Researcher: The target is kinesin associated protein 3 from Microchiroptera: MQGEDARYLKRKVKGGNIDVHPSEKALIVQYEVEATILGEMGDPMLGERKECQKIIRLKSLNANTDITSLARKVVEECKLIHPSKLNEVEQLLYYLQNRRDSLSGKVL

The starting binder is a nanobody: QVQLVESGGGLVQAGGSLRLSCAASGRTSNFLIMGWFRQAPGKERESVAAIGVLSGKTHYADSVKGRFTISRDNSKNTVYLQMNSLKPEDTAVYYCAAFVVDEDPEDEIYEYWGQGTQVTVSS

Folding the sequences together gives this model.
């Protein structure tokens, strides 16, 4: 594991928008990672940012799923999602629960 | 799964020049920053120069500014350190480092280090 002294590196993760996957029963969490190289006196030398996404797949989601319980589980398990977004997650999961999947409609 | 291999070190007289190379292999697509660090005998490792992989921005320690230039060749996953006007104080083991994002499993930034290459500047 990378257990070296973190003297030269500062890491910052900024959580962001949560949306539904367009075709899967999944949430997409968009976030930003920033790495900053520090100088000898701890001053920032160089920072770099990258936009990332995490896909949270909800394969067990069906018409009988308790959305409130699932939303709490998602927020507890994904550190990228701030707890204050619980209601937003509930709304997105409710949408996914009721969305008609064009693939389940068979022949398109 | 990233490997960094430095080359180009050696013995040089003060005022001379050297060019260090660092070839990266393995899973290089998620690199954020590559850089050069050095450690002289009895001293702590210090940053020398860095380059942002996405932005191309560079930064230098005050002690080398104007004398050293970092550059990168994306097609070869190689970073270089051109060292001009070398001084005895530049004598150290020089290390290449890469800082990467691993999006799976935990979206963490990892540090990879080369084994180092010796630079000795004689007066």

Where do they meet?

Modeller: Mainly along the target's strands. All structures and binding effects here are computed, not measured. Numbering is sequential along each chain, with no antibody scheme.

In CDR2, the backbone of V53, L54 and S55 hydrogen-bonds to target E48. In CDR1, N30 bonds to target K50, L32 lies against target E48 and K50, and I33 covers target A35, I37 and L46. In CDR3, F99 meets target L9 and I37, and I109 meets target R11, V33 and A35. This design is our first baseline.

Researcher: Does L54I/T58I/D107E disrupt the binder's association with the target?

Modeller: No, association is predicted to improve, and this mutant becomes the baseline. I54 keeps leucine's contacts with target E48 and K50, position 58 still has no steady partner, and E107 loses aspartate's bond to target Y31. The benefit may be indirect, since binder E111 gains a salt bridge to target R11 and a hydrogen bond to target Y8.

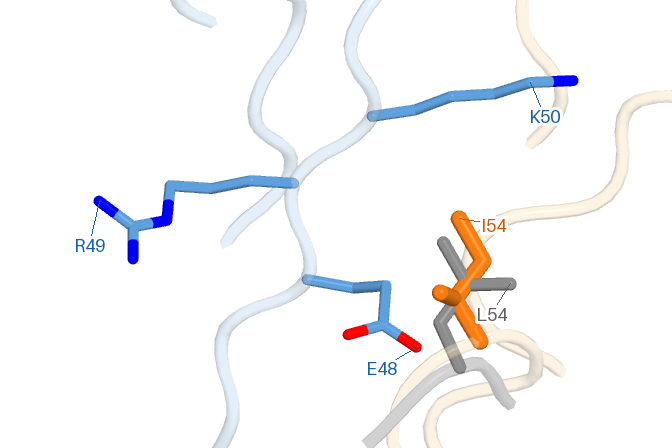
L54I, with the old side chain gray, the new one orange, and target E48, R49 and K50 blue. The close-ups each come from a single predicted structure, whose polar contacts are dashed; the description keeps to bonds found in a majority of the models.

Researcher: What does L32T/F99D/E108W/I109L do to the strength of the complex?

Modeller: It weakens it greatly in the prediction, leaving no reliable pose. F99 lay against target L9 and I37, where a charged aspartate would probably be costly, but the other changes could share the blame.

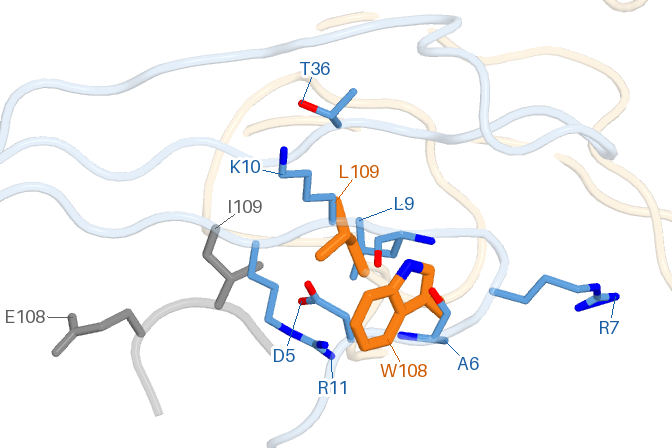
E108W and I109L, overlaid on the baseline's pose near target L9, K10 and R11.

Researcher: How should G52A/V101Q rank against the baseline in binding?

Modeller: Above it, as computed, so both changes are kept. Alanine's methyl rests on target L46 and E48, which glycine only grazed. Q101 keeps valine's contact with target V33, adds target C52 and hydrogen-bonds to target Y31. Either snugger packing or the longer polar side chain could be responsible.

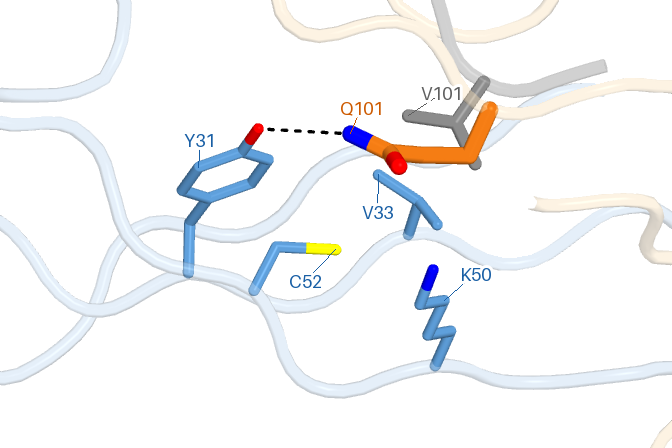
V101Q with target Y31, V33, K50 and C52.

Researcher: Would V53W/K57R/I58T bind better or worse than the baseline?

Modeller: Far worse, by prediction. W53 retains the backbone bond to target E48, and positions 57 and 58 still just brush target L46. However, the pose shifts, and binder L32 and F37 lose target V33 and I37, respectively. Accommodating the bulky tryptophan may cause that movement.

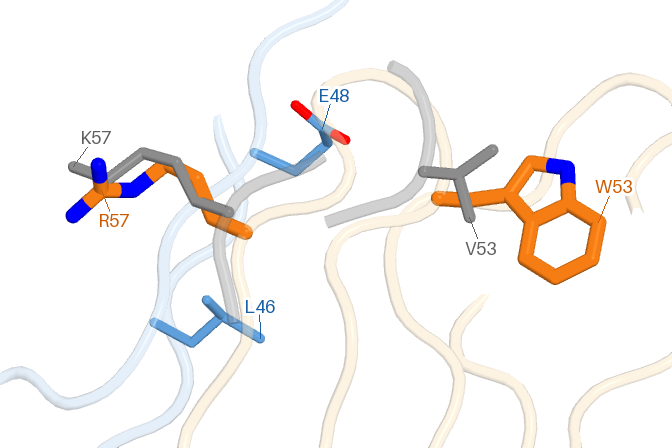
K57R and V53W with target L46 and E48.

Researcher: True or false: K57R/D104E/Y110T/E111A binds less tightly than the baseline.

Modeller: False; it is predicted to bind more tightly and becomes the baseline. R57 hydrogen-bonds to the backbone of target G47, which lysine did not. Position 104 remains without a steady contact, and T110 loses tyrosine's packing on target Q2. A111 gives up glutamate's bonds to target Y8 and R11 and sits against target D5. That salt bridge therefore seems dispensable, and arginine alone is unlikely to explain the previous mutant's loss.

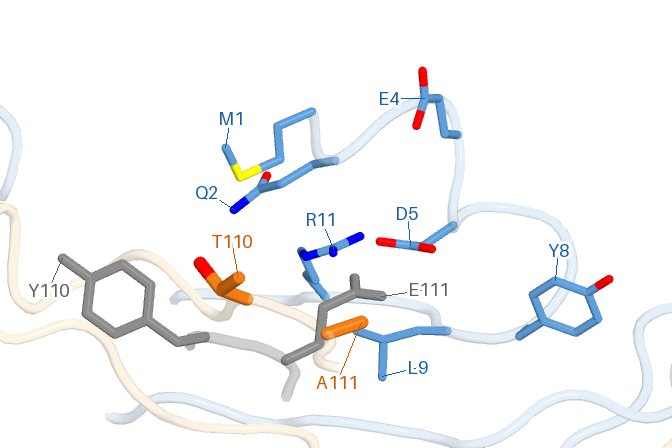
E111A and Y110T with target Q2, D5, Y8 and R11.

Researcher: Does I54W/F99I/T110I disrupt association?

Modeller: Yes, modelled association is weaker, so the baseline stands. W54 and I99 keep their predecessors' partners, while I110 has no lasting contact. Elsewhere, binder I33 loses target L46, but binder Q101 regains target Y31. These mixed shifts offer no clear explanation.

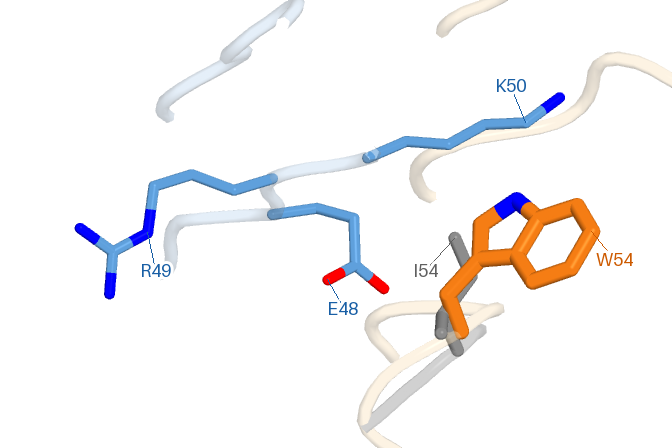
I54W with target E48, R49 and K50.

Researcher: What does A52V/E107R/I109Y do to the complex's strength?

Modeller: Predicted strength falls sharply, and the binder cannot be placed with confidence. A52 fitted against target L46 and E48, and I109 against target R11 and A35, so larger residues may crowd either spot. E107R also reverses a charge beside target V13 and L80.

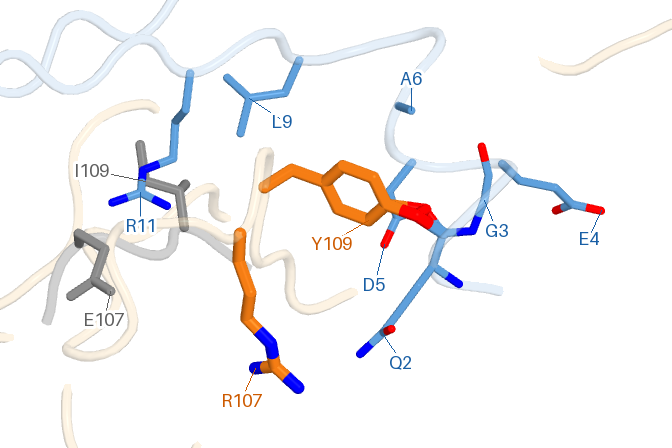
I109Y and E107R with target E4, D5, L9 and R11.

Researcher: Where should I33L/I54L/E107D/T110L rank against the baseline?

Modeller: Far below it in predicted binding. L33 and L54 keep the old contacts, and L110 gains packing on target R11, but the shorter D107 loses target V13 and L80. Binder N30 and E106 also lose their bonds to target K50 and K54, respectively. Preserving the central packing apparently cannot offset losses around it.

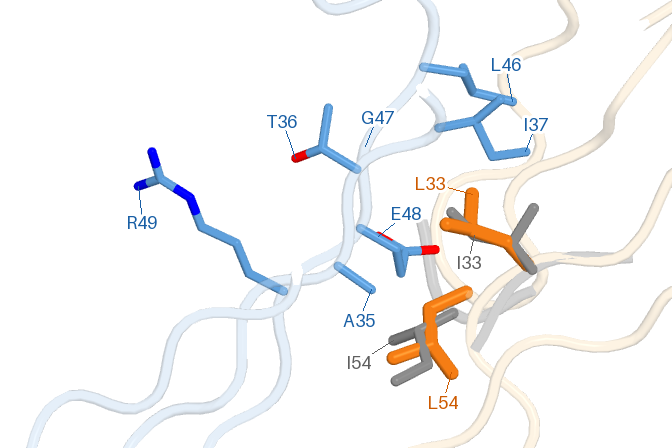
I33L and I54L with target A35, I37, L46 and E48.

Researcher: Would L32G/I33V/S55D bind better or worse?

Modeller: Much worse, the prediction says, with no trustworthy pose. Shrinking L32 and I33 probably strips packing from the target surface around A35. S55 hydrogen-bonded to target E48, whose negative charge could repel aspartate.

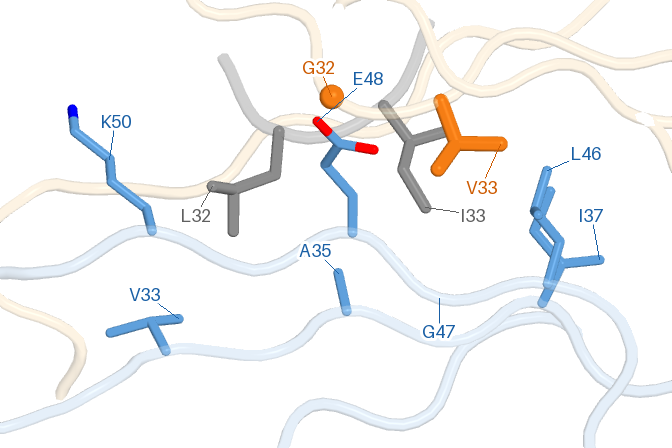
I33V and L32G with target A35, I37, E48 and K50.

Researcher: True or false: N30S/I33Y/E106D/E107M binds less tightly.

Modeller: True, computed binding is far weaker, and the pose is uncertain. Tyrosine may be too large for I33's place among target A35, I37 and L46. Shortening N30 and E106 could also strain their bonds to target K50 and K54.

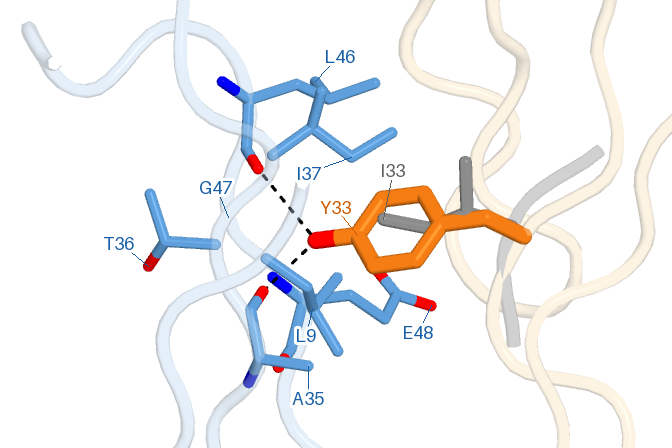
I33Y with target A35, I37 and L46.

Researcher: Does P105D/E106D disrupt association?

Modeller: Yes, it is predicted to suffer. Position 105 has no steady target contact either way, and D106 keeps the salt bridge to target K54, although binder A111 loses target D5. The contacts explain little here; removing proline might loosen the loop.

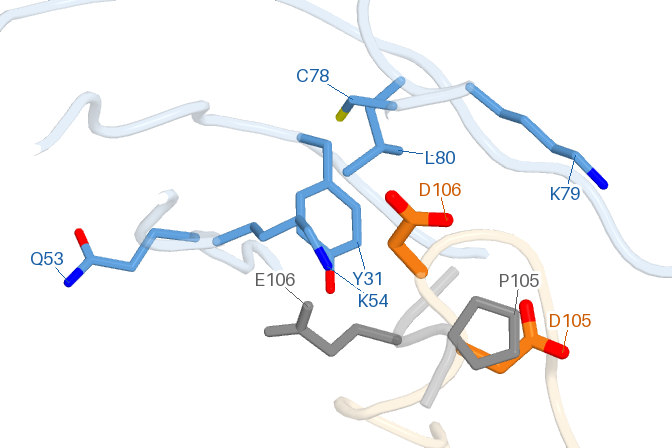
E106D and P105D with target Y31, K54, K79 and L80.

Researcher: How does L32N/V53I/I54Y affect the strength of the complex?

Modeller: It is expected to weaken it severely, and no dependable pose emerges. L32 and I54 both lay along target E48 and K50, whose charged tips sit on nonpolar stems. Polar asparagine or bulky tyrosine may suit those stems poorly.

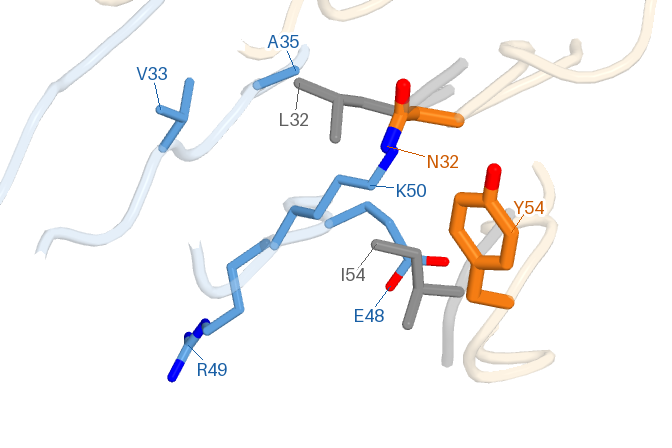
I54Y and L32N with target A35, E48 and K50.

Researcher: How should S55V/R57Q/I58T/I109F rank against the baseline?

Modeller: Far below it in modelled binding, without a credible pose. Valine lacks the hydroxyl that S55 offered target E48, glutamine may not reach target G47 as arginine did, and phenylalanine may crowd target R11 and A35. These effects cannot be separated.

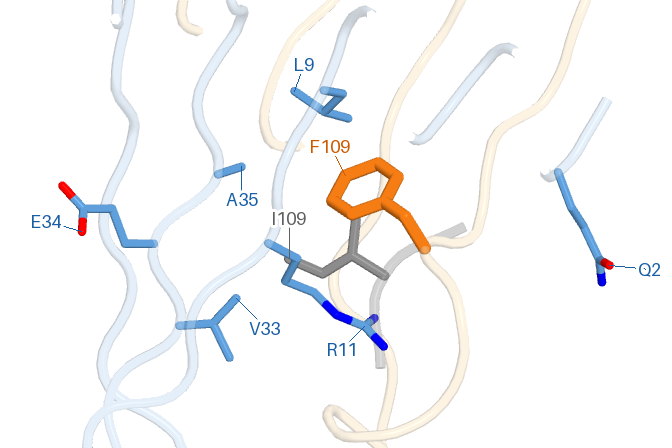
I109F with target L9, R11, V33 and A35.

Researcher: Would V53M/E106D bind better or worse?

Modeller: Far worse, as predicted. M53 keeps the backbone bond to target E48, but D106 loses target K54, while binder E107 loses target V13 and binder I109 its backbone bond to target R11. CDR3 seems to slip. Aspartate kept the salt bridge in P105D/E106D, so its shorter reach cannot be the whole explanation.

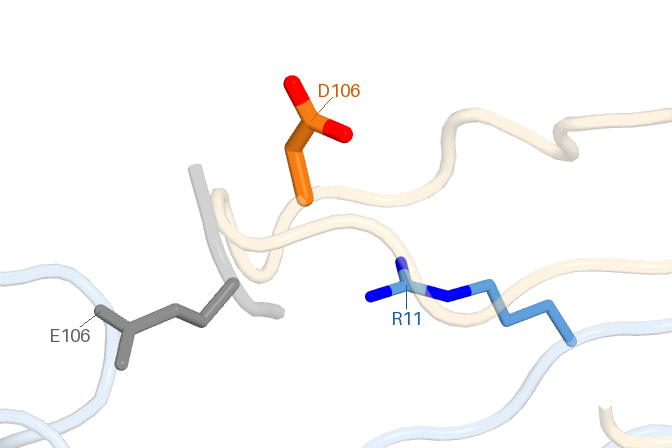
E106D near target R11, with the baseline binder overlaid on the mutant's pose.

Researcher: True or false: S55V/I109V/A111N binds less tightly.

Modeller: True, by a large predicted margin. V55 holds target E48 through its backbone alone. V109 trades target R11 and A35 for target V33, and N111 leaves target D5, merely skimming target M1. Binder R57 also loses its bond to target G47, suggesting that both CDR2 and CDR3 loosen.

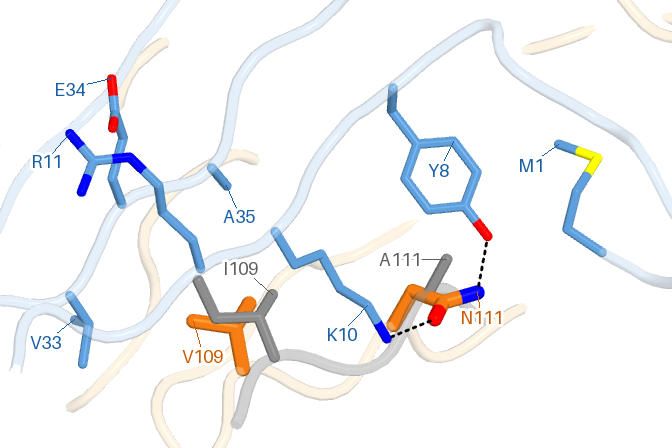
I109V and A111N with target M1, R11, V33 and A35.

Researcher: Does L32G/I51V/I54F/S55E disrupt association?

Modeller: Yes, the predicted disruption is severe, and the pose is unresolved. Glycine removes the side chain that covered target A35, E48 and K50, and E55 may repel target E48. I51 hardly reached the target, but its change or the larger F54 could also matter.

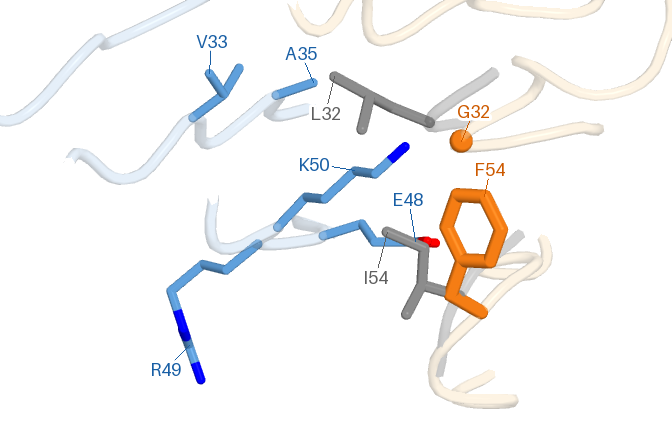
I54F and L32G with target A35, E48 and K50.

Researcher: Which design comes out best overall?

Modeller: The one carrying G52A/L54I/K57R/T58I/V101Q/D104E/D107E/Y110T/E111A. It is predicted to bind far better than the start, with moderate confidence in its interface. Its sequence is: QVQLVESGGGLVQAGGSLRLSCAASGRTSNFLIMGWFRQAPGKERESVAAIAVISGRIHYADSVKGRFTISRDNSKNTVYLQMNSLKPEDTAVYYCAAFVQDEEPEEEITAYWGQGTQVTVSS

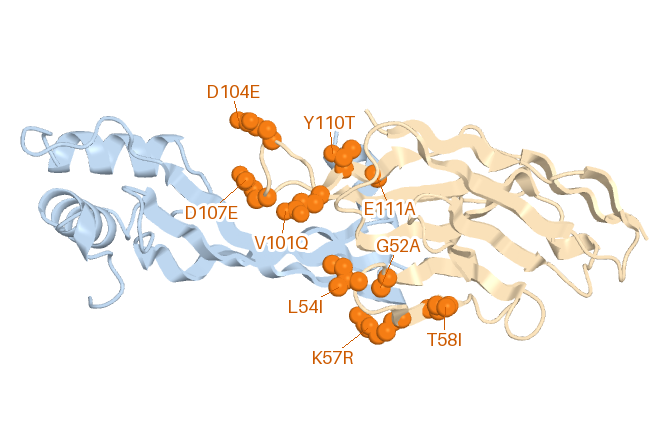
The whole final complex, with the target pale blue, the binder pale orange and side chains that differ from the start as orange spheres.

Researcher: What does this target want from a binder?

Modeller: The predictions favor a CDR2 backbone bonded to target E48 through positions 53 to 55, with a small alanine at 52, a serine hydroxyl at 55 and an arginine at 57 reaching target G47. They favor medium aliphatic side chains at binder 32, 33, 54 and 109 across the target's strands, and F99 over target L9 and I37. Around that core, polar N30 and Q101 meet target K50, acidic E106 pairs with target K54, and framework aromatics F37 and W113 lie against target Y8.

They disfavor mutants with small or polar residues at binder 32, extra bulk at 53, aromatics at 33, 54 or 109, valine or an acid at 55, or aspartate at 99 or 106. Every mutant combines changes, so each single-position preference remains an inference.